Student: The target is Protein C10 from ticks (Ixodoidea), with this sequence: MSASICFKENFNSEKAKGALEDILAAFEHPENYARVQNAKDVAGNDMLKHMQVVFPLLTQIKMEVIENYGFTPDGEGVLQFAQLIRQLEREHPDVARLNAELRAQFIPPMVPPSLPDH

The starting antibody Fv is: VH: QVQLVESGGGVVRPGRSLRLSCAASGFTFSGYDMNWVRQAPGKGLEWVAYIEHVLGNKYYRDSVKGRFTISRDDSKNTLYLQMNSLRTEDTAVYYCARDDEIDDEEDGEIPTFLVWGLGTTVTVSS VL: DIVMTQSPLSLSVTPGEPASISCRSSQSVNPSNPDSSLDWYLQKPGHSPQLLIYLISKRFSGVPDRFSGSGSGTEYTLKISRVEAEDVGVYYCMQRFLVFTTFGQGTKLEIK

Predicted starting complex, target first:
Amino acid sequence: MSASICFKENFNSEKAKGALEDILAAFEHPENYARVQNAKDVAGNDMLKHMQVVFPLLTQIKMEVIENYGFTPDGEGVLQFAQLIRQLEREHPDVARLNAELRAQFIPPMVPPSLPDH
Amino acid sequence: QVQLVESGGGVVRPGRSLRLSCAASGFTFSGYDMNWVRQAPGKGLEWVAYIEHVLGNKYYRDSVKGRFTISRDDSKNTLYLQMNSLRTEDTAVYYCARDDEIDDEEDGEIPTFLVWGLGTTVTVSS
Amino acid sequence: DIVMTQSPLSLSVTPGEPASISCRSSQSVNPSNPDSSLDWYLQKPGHSPQLLIYLISKRFSGVPDRFSGSGSGTEYTLKISRVEAEDVGVYYCMQRFLVFTTFGQGTKLEIK
Repeated sequence: MSASICFKENFNSEKAKGALEDILAAFEHPENYARVQNAKDVAGNDMLKHMQVVFPLLTQIKMEVIENYGFTPDGEGVLQFAQLIRQLEREHPDVARLNAELRAQFIPPMVPPSLPDH
Repeated sequence: QVQLVESGGGVVRPGRSLRLSCAASGFTFSGYDMNWVRQAPGKGLEWVAYIEHVLGNKYYRDSVKGRFTISRDDSKNTLYLQMNSLRTEDTAVYYCARDDEIDDEEDGEIPTFLVWGLGTTVTVSS
Repeated sequence: DIVMTQSPLSLSVTPGEPASISCRSSQSVNPSNPDSSLDWYLQKPGHSPQLLIYLISKRFSGVPDRFSGSGSGTEYTLKISRVEAEDVGVYYCMQRFLVFTTFGQGTKLEIK
């Protein structure tokens, strides 16, 4: 029994960049755009609403994209993908930048600060 | 070797401002997300703010939004917390904490807090 | 608005006896979510917090095996099988979701 077969053995920084770009593009794709924007509008800056309506939608879209890269379209595949991305971002600044952009999509917007500057 | 040293605490009246600093050494500061965590006298730990190192995005607990600003200067290896409109409930020891990762063979790299400073005390009283 | 509720808030234990601390979260930790985790910290008197348990049940390097963590959903437990004098301090559960972290109120452990 090989426990390591679940990983894509040739998943490298170029595939990681492609996968992250594809996920970000999928959020903007006409098939998804209206649903994504509506979920974000409903949630606003509320973390609990964000977790309930935005996060599941974006995760489902992410699962569909990473399946094309050999990950199972479920929680295990998402976890394995995230682990490989974290490993790669340390030595690959373009992967780190794309991953930071992806994470920002999952996080509720902050209320803009309006405090006077000293 | 890895160190975080906070400074800038003091005693101030409500409504005033303070700026905390956290000097980092022994690691590549620009490669880590950073946090502020506080602890009021006789109370528990309370996360305050987070700053991301790649894009510089900033996140805050609700009770400090609009009053506190987290920032970093990677050229000086220093994390900052600008605290405006201070209230008595902001009285606490303020820690900076590095956003660390544990290399776990089974689950990969797991985010956690391993490196903390010793804290700096802020007292807000009339 | 994640809330972590610990019980008990204070615990007085005879050396050599077990201790158990529970933590209830308003939002479940999903082990299939790489951005969701639950950790346990100990803050000894006069010191910064130190990690004991990460990902619900995994002991951090150097933590004695008398410490164990368990739980799922919204309920989590830290157990100490035989309390020793150096275990004195305040124990915190912490839930992380993405960049956001929330600590429990703390449980102060003292020796009788």

Every structure here, and every verdict on whether binding improves, weakens or holds, is computed rather than measured.

Numbering each chain sequentially, what does the replacement heavy-chain D107T do?

Tutor: It is predicted to be tolerated, with about the same affinity. This CDR-H3 residue hydrogen-bonds to target Q83 through the backbone, whether it is aspartate or threonine. That suggests the negative charge contributes little here. The starting sequence remains the working design.

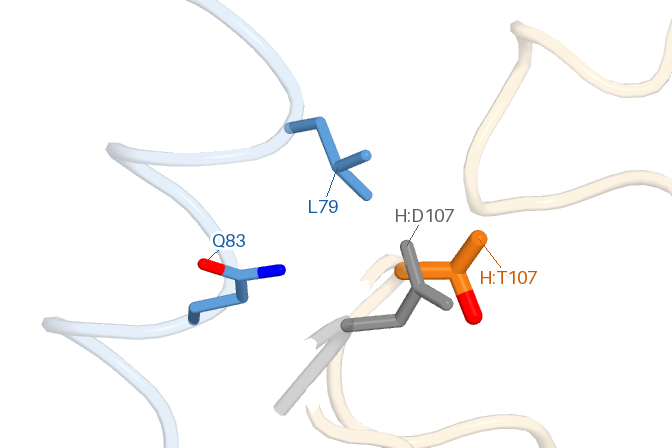
Heavy-chain D107T beside target L79 and Q83, with the old side chain in gray, the new one in orange and the target's residues in blue. These views use one predicted model apiece and draw its polar contacts as dashes; the text follows the consensus of the predictions, so the two can differ.

Student: What about heavy-chain E109L, in the same loop?

Tutor: Predicted affinity rises. The glutamate forms a salt bridge with target R90, rests against target R86 and makes a backbone hydrogen bond to it. Leucine gives up the salt bridge but lies against target R86, Q87 and R90, keeping the backbone bond and adding another to target Q83. Elsewhere, heavy-chain V54 gains contact with target R97, while light-chain L98 loses contact with target I107.

Arginine and glutamine have hydrocarbon stems beneath their polar tips, and covering those stems may be worth more than a salt bridge that competes with water. This candidate becomes the working design.

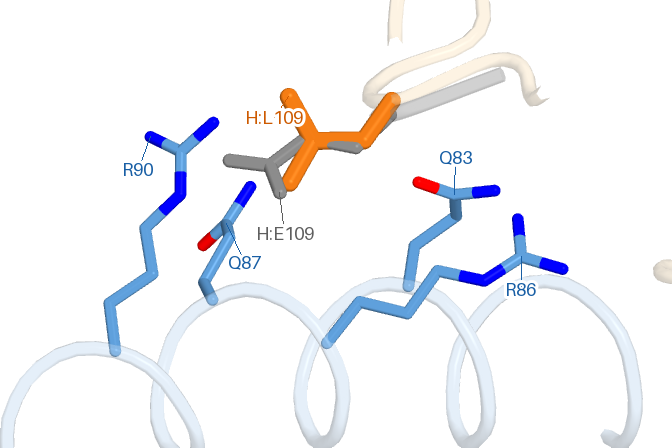
Heavy-chain E109L with target Q83, R86, Q87 and R90.

Student: How does heavy-chain N57F fare in CDR-H2?

Tutor: It is a poorer predicted binder. Asparagine only grazes target A100 and A104, on a helix, whereas phenylalanine settles against A104. Meanwhile, the salt bridge between light-chain D35 and target R103 disappears. The ring may be too bulky to fit without shifting its surroundings, so the asparagine stays.

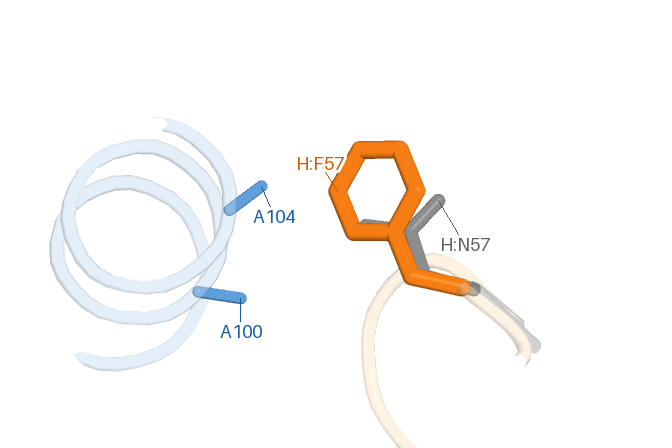
Heavy-chain N57F near target A100 and A104.

Student: And light-chain Q27Y, in CDR-L1?

Tutor: Predicted binding is essentially unchanged. Tyrosine leans on target M51 just as glutamine does, so the ring finds no new partner. Heavy-chain D62 comes near the similarly charged target D46, and light-chain D35 again loses its salt bridge to target R103. Since that loss is tolerated here, it is unlikely to explain the previous result alone. The replacement is not carried forward.

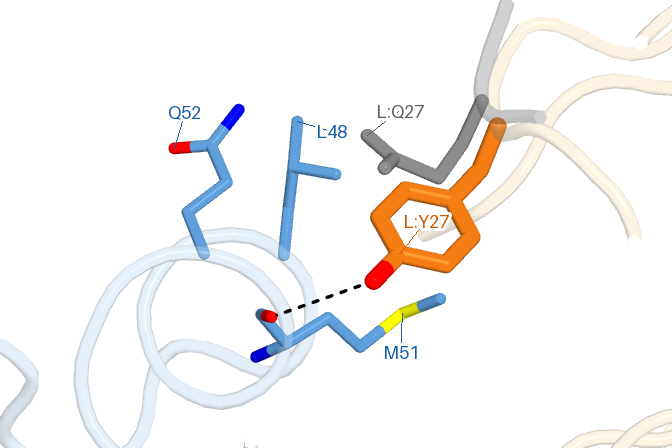
Light-chain Q27Y with target L48, M51 and Q52.

Student: What happens with heavy-chain N57L?

Tutor: The calculation disfavors it. Leucine makes fuller contact with target A104 than asparagine does, but heavy-chain L109 loses its backbone hydrogen bonds to target Q83 and R86, and light-chain D35 loses its salt bridge to target R86. Both an aromatic and an aliphatic side chain have now gained this local contact and fared worse. I infer that extra hydrophobic bulk here disturbs how the antibody sits. The working design keeps asparagine.

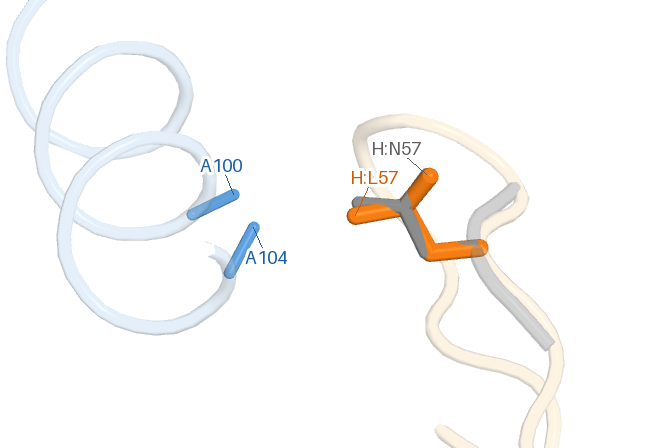
Heavy-chain N57L near target A100 and A104.

Student: What does light-chain P34T do?

Tutor: It is predicted to be damaging. The CDR-L1 proline nestles against target L79 and A82 and makes a backbone hydrogen bond to target R86. Threonine preserves the packing but loses that bond. The salt bridges from light-chain D35 to target R86 and R103 also go, as does the backbone bond from heavy-chain L109 to target Q83. A new salt bridge between heavy-chain E52 and target R103 evidently does not compensate.

Proline restricts the backbone, and probably holds this loop in a shape that presents the neighboring aspartate to the arginines. It is retained.

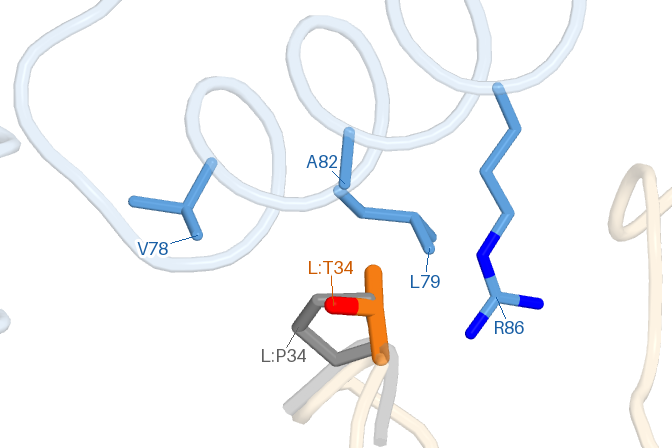
Light-chain P34T with target V78, L79, A82 and R86.

Student: How about light-chain F97M, in CDR-L3?

Tutor: This candidate is predicted to bind more weakly. Phenylalanine spans a hydrophobic patch made of target M47, M51 and F55, and methionine no longer reaches M47. Light-chain N33 also parts from target F55, and heavy-chain L109 loses its backbone bond to target Q83. A flexible chain seems to cover this patch less well than a broad ring, so the working design is unchanged.

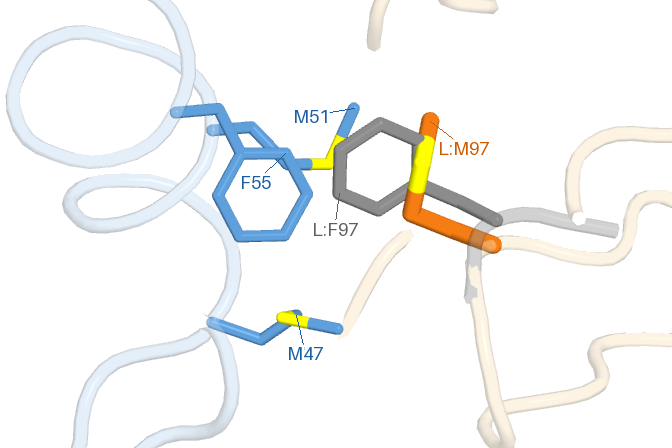
Light-chain F97M with target M47, M51 and F55.

Student: What is the result for light-chain S32F?

Tutor: It is predicted to be advantageous. The small CDR-L1 serine hardly reaches target G75 and L79, while phenylalanine lies against target G75 and E76. Glycine has no side chain, so it can leave room for a ring to rest close to the helix backbone. Filling that space is a plausible source of the gain. The replacement joins heavy-chain E109L in the working design.

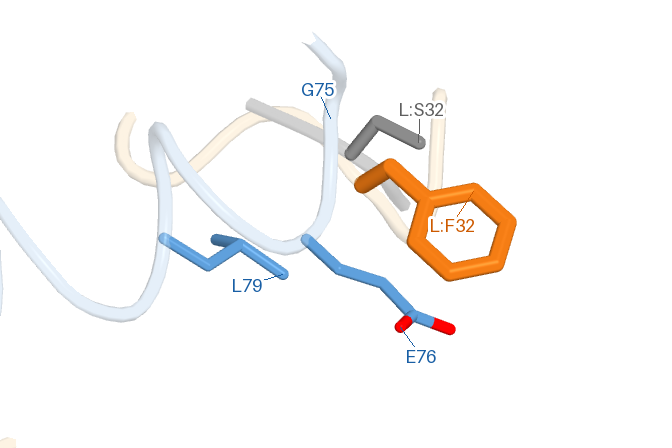
Light-chain S32F with target G75, E76 and L79.

Student: On that background, what does light-chain F97L do?

Tutor: Predicted affinity falls. Like methionine, leucine holds on to target M51 and F55 but misses M47. Light-chain N33 again loses contact with target F55, and light-chain P34 loses its backbone bond to target R86. Hydrophobicity alone appears insufficient without the ring's reach and shape. Phenylalanine stays.

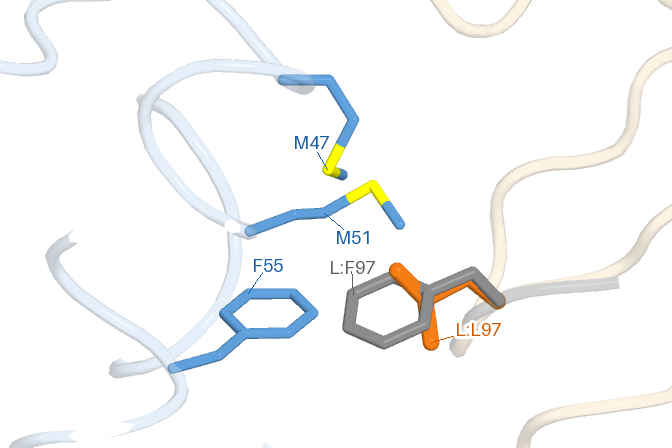
Light-chain F97L with target M47, M51 and F55.

Student: And heavy-chain G108E, in CDR-H3?

Tutor: It is disfavored by the calculation. Glycine merely brushes target Q83, whereas glutamate presses against it and hydrogen-bonds to target Q87. Heavy-chain E101 also gains a salt bridge to target R86, although heavy-chain L109 comes away from target R90.

These mostly added contacts do not readily explain the result. Perhaps the loop depends on glycine's conformational freedom to position the leucine next door. The working design keeps glycine.

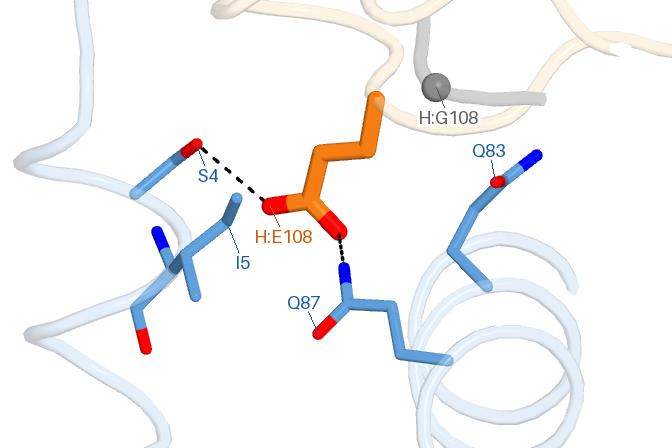
Heavy-chain G108E with target S4, I5, Q83 and Q87.

Student: How does light-chain F100Y compare?

Tutor: It comes out about level in predicted affinity. Either ring at this CDR-L3 position sits against target M47 and I107, and tyrosine also touches target P108. There appears to be room for the hydroxyl, but no clear reward for it, so phenylalanine remains.

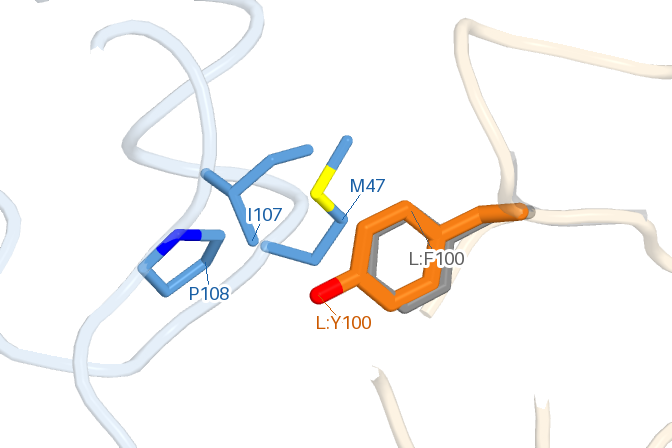
Light-chain F100Y with target M47, I107 and P108.

Student: What about heavy-chain L109R?

Tutor: That makes a poorer predicted binder. Arginine still touches target R90, but brings positive charge close to positive charge. It also gives up leucine's packing against target R86 and Q87 and the backbone bonds to target Q83 and R86. Heavy-chain E101 gains a salt bridge to target R86, while light-chain P34 loses its bond to that residue and light-chain F32 leaves target E76.

Repulsion probably contributes. Yet leucine is also favored over the oppositely charged glutamate, which suggests that a close nonpolar fit matters more here than charge pairing. Leucine is kept.

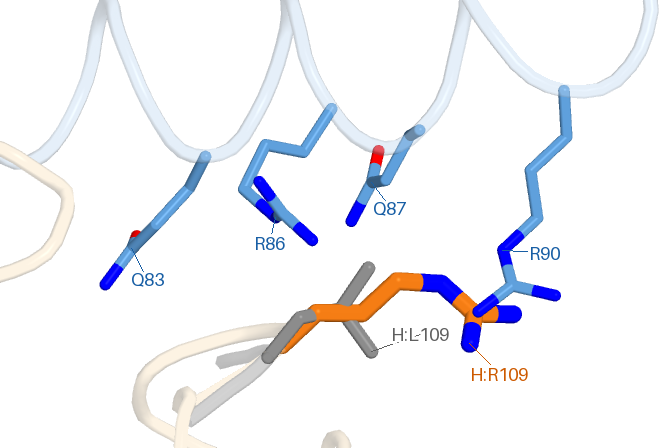
Heavy-chain L109R with target Q83, R86, Q87 and R90.

Student: What happens with light-chain F97T?

Tutor: Weaker binding is predicted. Threonine contacts target M51 and F55 but falls short of M47, and light-chain N33 once more separates from target F55. Light-chain F32 loses target E76, heavy-chain D62 approaches the like charge of target D46, and heavy-chain E52 gains a salt bridge to target R103.

Methionine, leucine and threonine all lose target M47 and the light-chain N33 contact. The phenylalanine may therefore both cover the patch and help seat CDR-L1 beside it, and it stays in the working design.

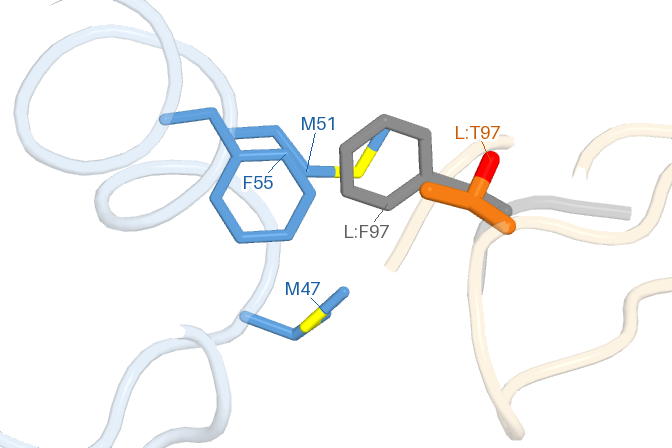
Light-chain F97T with target M47, M51 and F55.

Student: And light-chain N33D, in CDR-L1?

Tutor: This candidate is predicted to bind more tightly. Aspartate rests on target F55 as asparagine does, and the differences lie around it. Light-chain N30 and F32 now also reach target F55, and light-chain Q27 reaches target L48. In exchange, light-chain F32 loses target E76, and heavy-chain L109 loses target Q87.

The new charge makes no salt bridge with the target, so the benefit is probably indirect, perhaps from a loop shape that fits more closely around target F55. The replacement is carried forward.

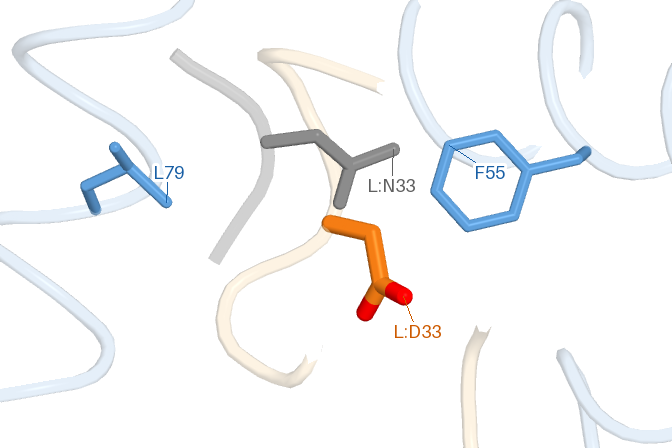
Light-chain N33D with target F55 and L79.

Student: Which design is best overall?

Tutor: The one combining heavy-chain E109L with light-chain S32F and N33D. It is a far better predicted binder than the start, and its interface is modelled with confidence. In that model, light-chain F32 lies among target F55, T59, M63, D74 and G75.

Its sequence is: VH: QVQLVESGGGVVRPGRSLRLSCAASGFTFSGYDMNWVRQAPGKGLEWVAYIEHVLGNKYYRDSVKGRFTISRDDSKNTLYLQMNSLRTEDTAVYYCARDDEIDDEEDGLIPTFLVWGLGTTVTVSS VL: DIVMTQSPLSLSVTPGEPASISCRSSQSVNPFDPDSSLDWYLQKPGHSPQLLIYLISKRFSGVPDRFSGSGSGTEYTLKISRVEAEDVGVYYCMQRFLVFTTFGQGTKLEIK

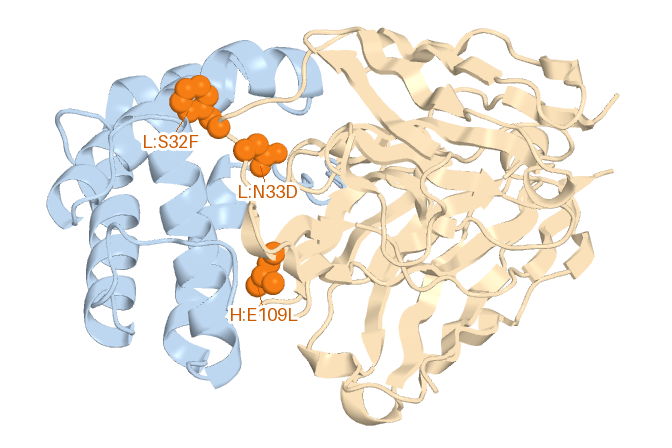
The whole final complex, with the target in pale blue, the binder in pale orange and the side chains that differ from the start as orange spheres.

Student: So what does this target want from a binder?

Tutor: The predictions favor aromatic coverage of its hydrophobic surface. That means phenylalanine at light-chain 97 across target M47, M51 and F55, phenylalanine at light-chain 32 near target G75, and either phenylalanine or tyrosine at light-chain 100 against target M47 and I107. In CDR-L1, they also favor aspartate at light-chain 33 and proline at 34, probably for loop shape.

Near target R86 and R90, they favor leucine at heavy-chain 109 with glycine before it. Charge pairing comes from other residues: heavy-chain E101 with target R90, heavy-chain D33 with target R103, and light-chain D35 with target R86 and R103. Heavy-chain V54 and L55 cover the helix around target A100, and light-chain L98 and V99 meet target I107, though no candidate tests these charged or nonpolar supporting positions directly. Heavy-chain 107 and light-chain 27 each accept the alternative tried.

The predictions disfavor hydrophobic bulk at heavy-chain 57, glutamate at heavy-chain 108, positive charge at heavy-chain 109, threonine at light-chain 34 and loss of the ring at light-chain 97. They also suggest judging any new contact together with what it displaces across the rest of the interface.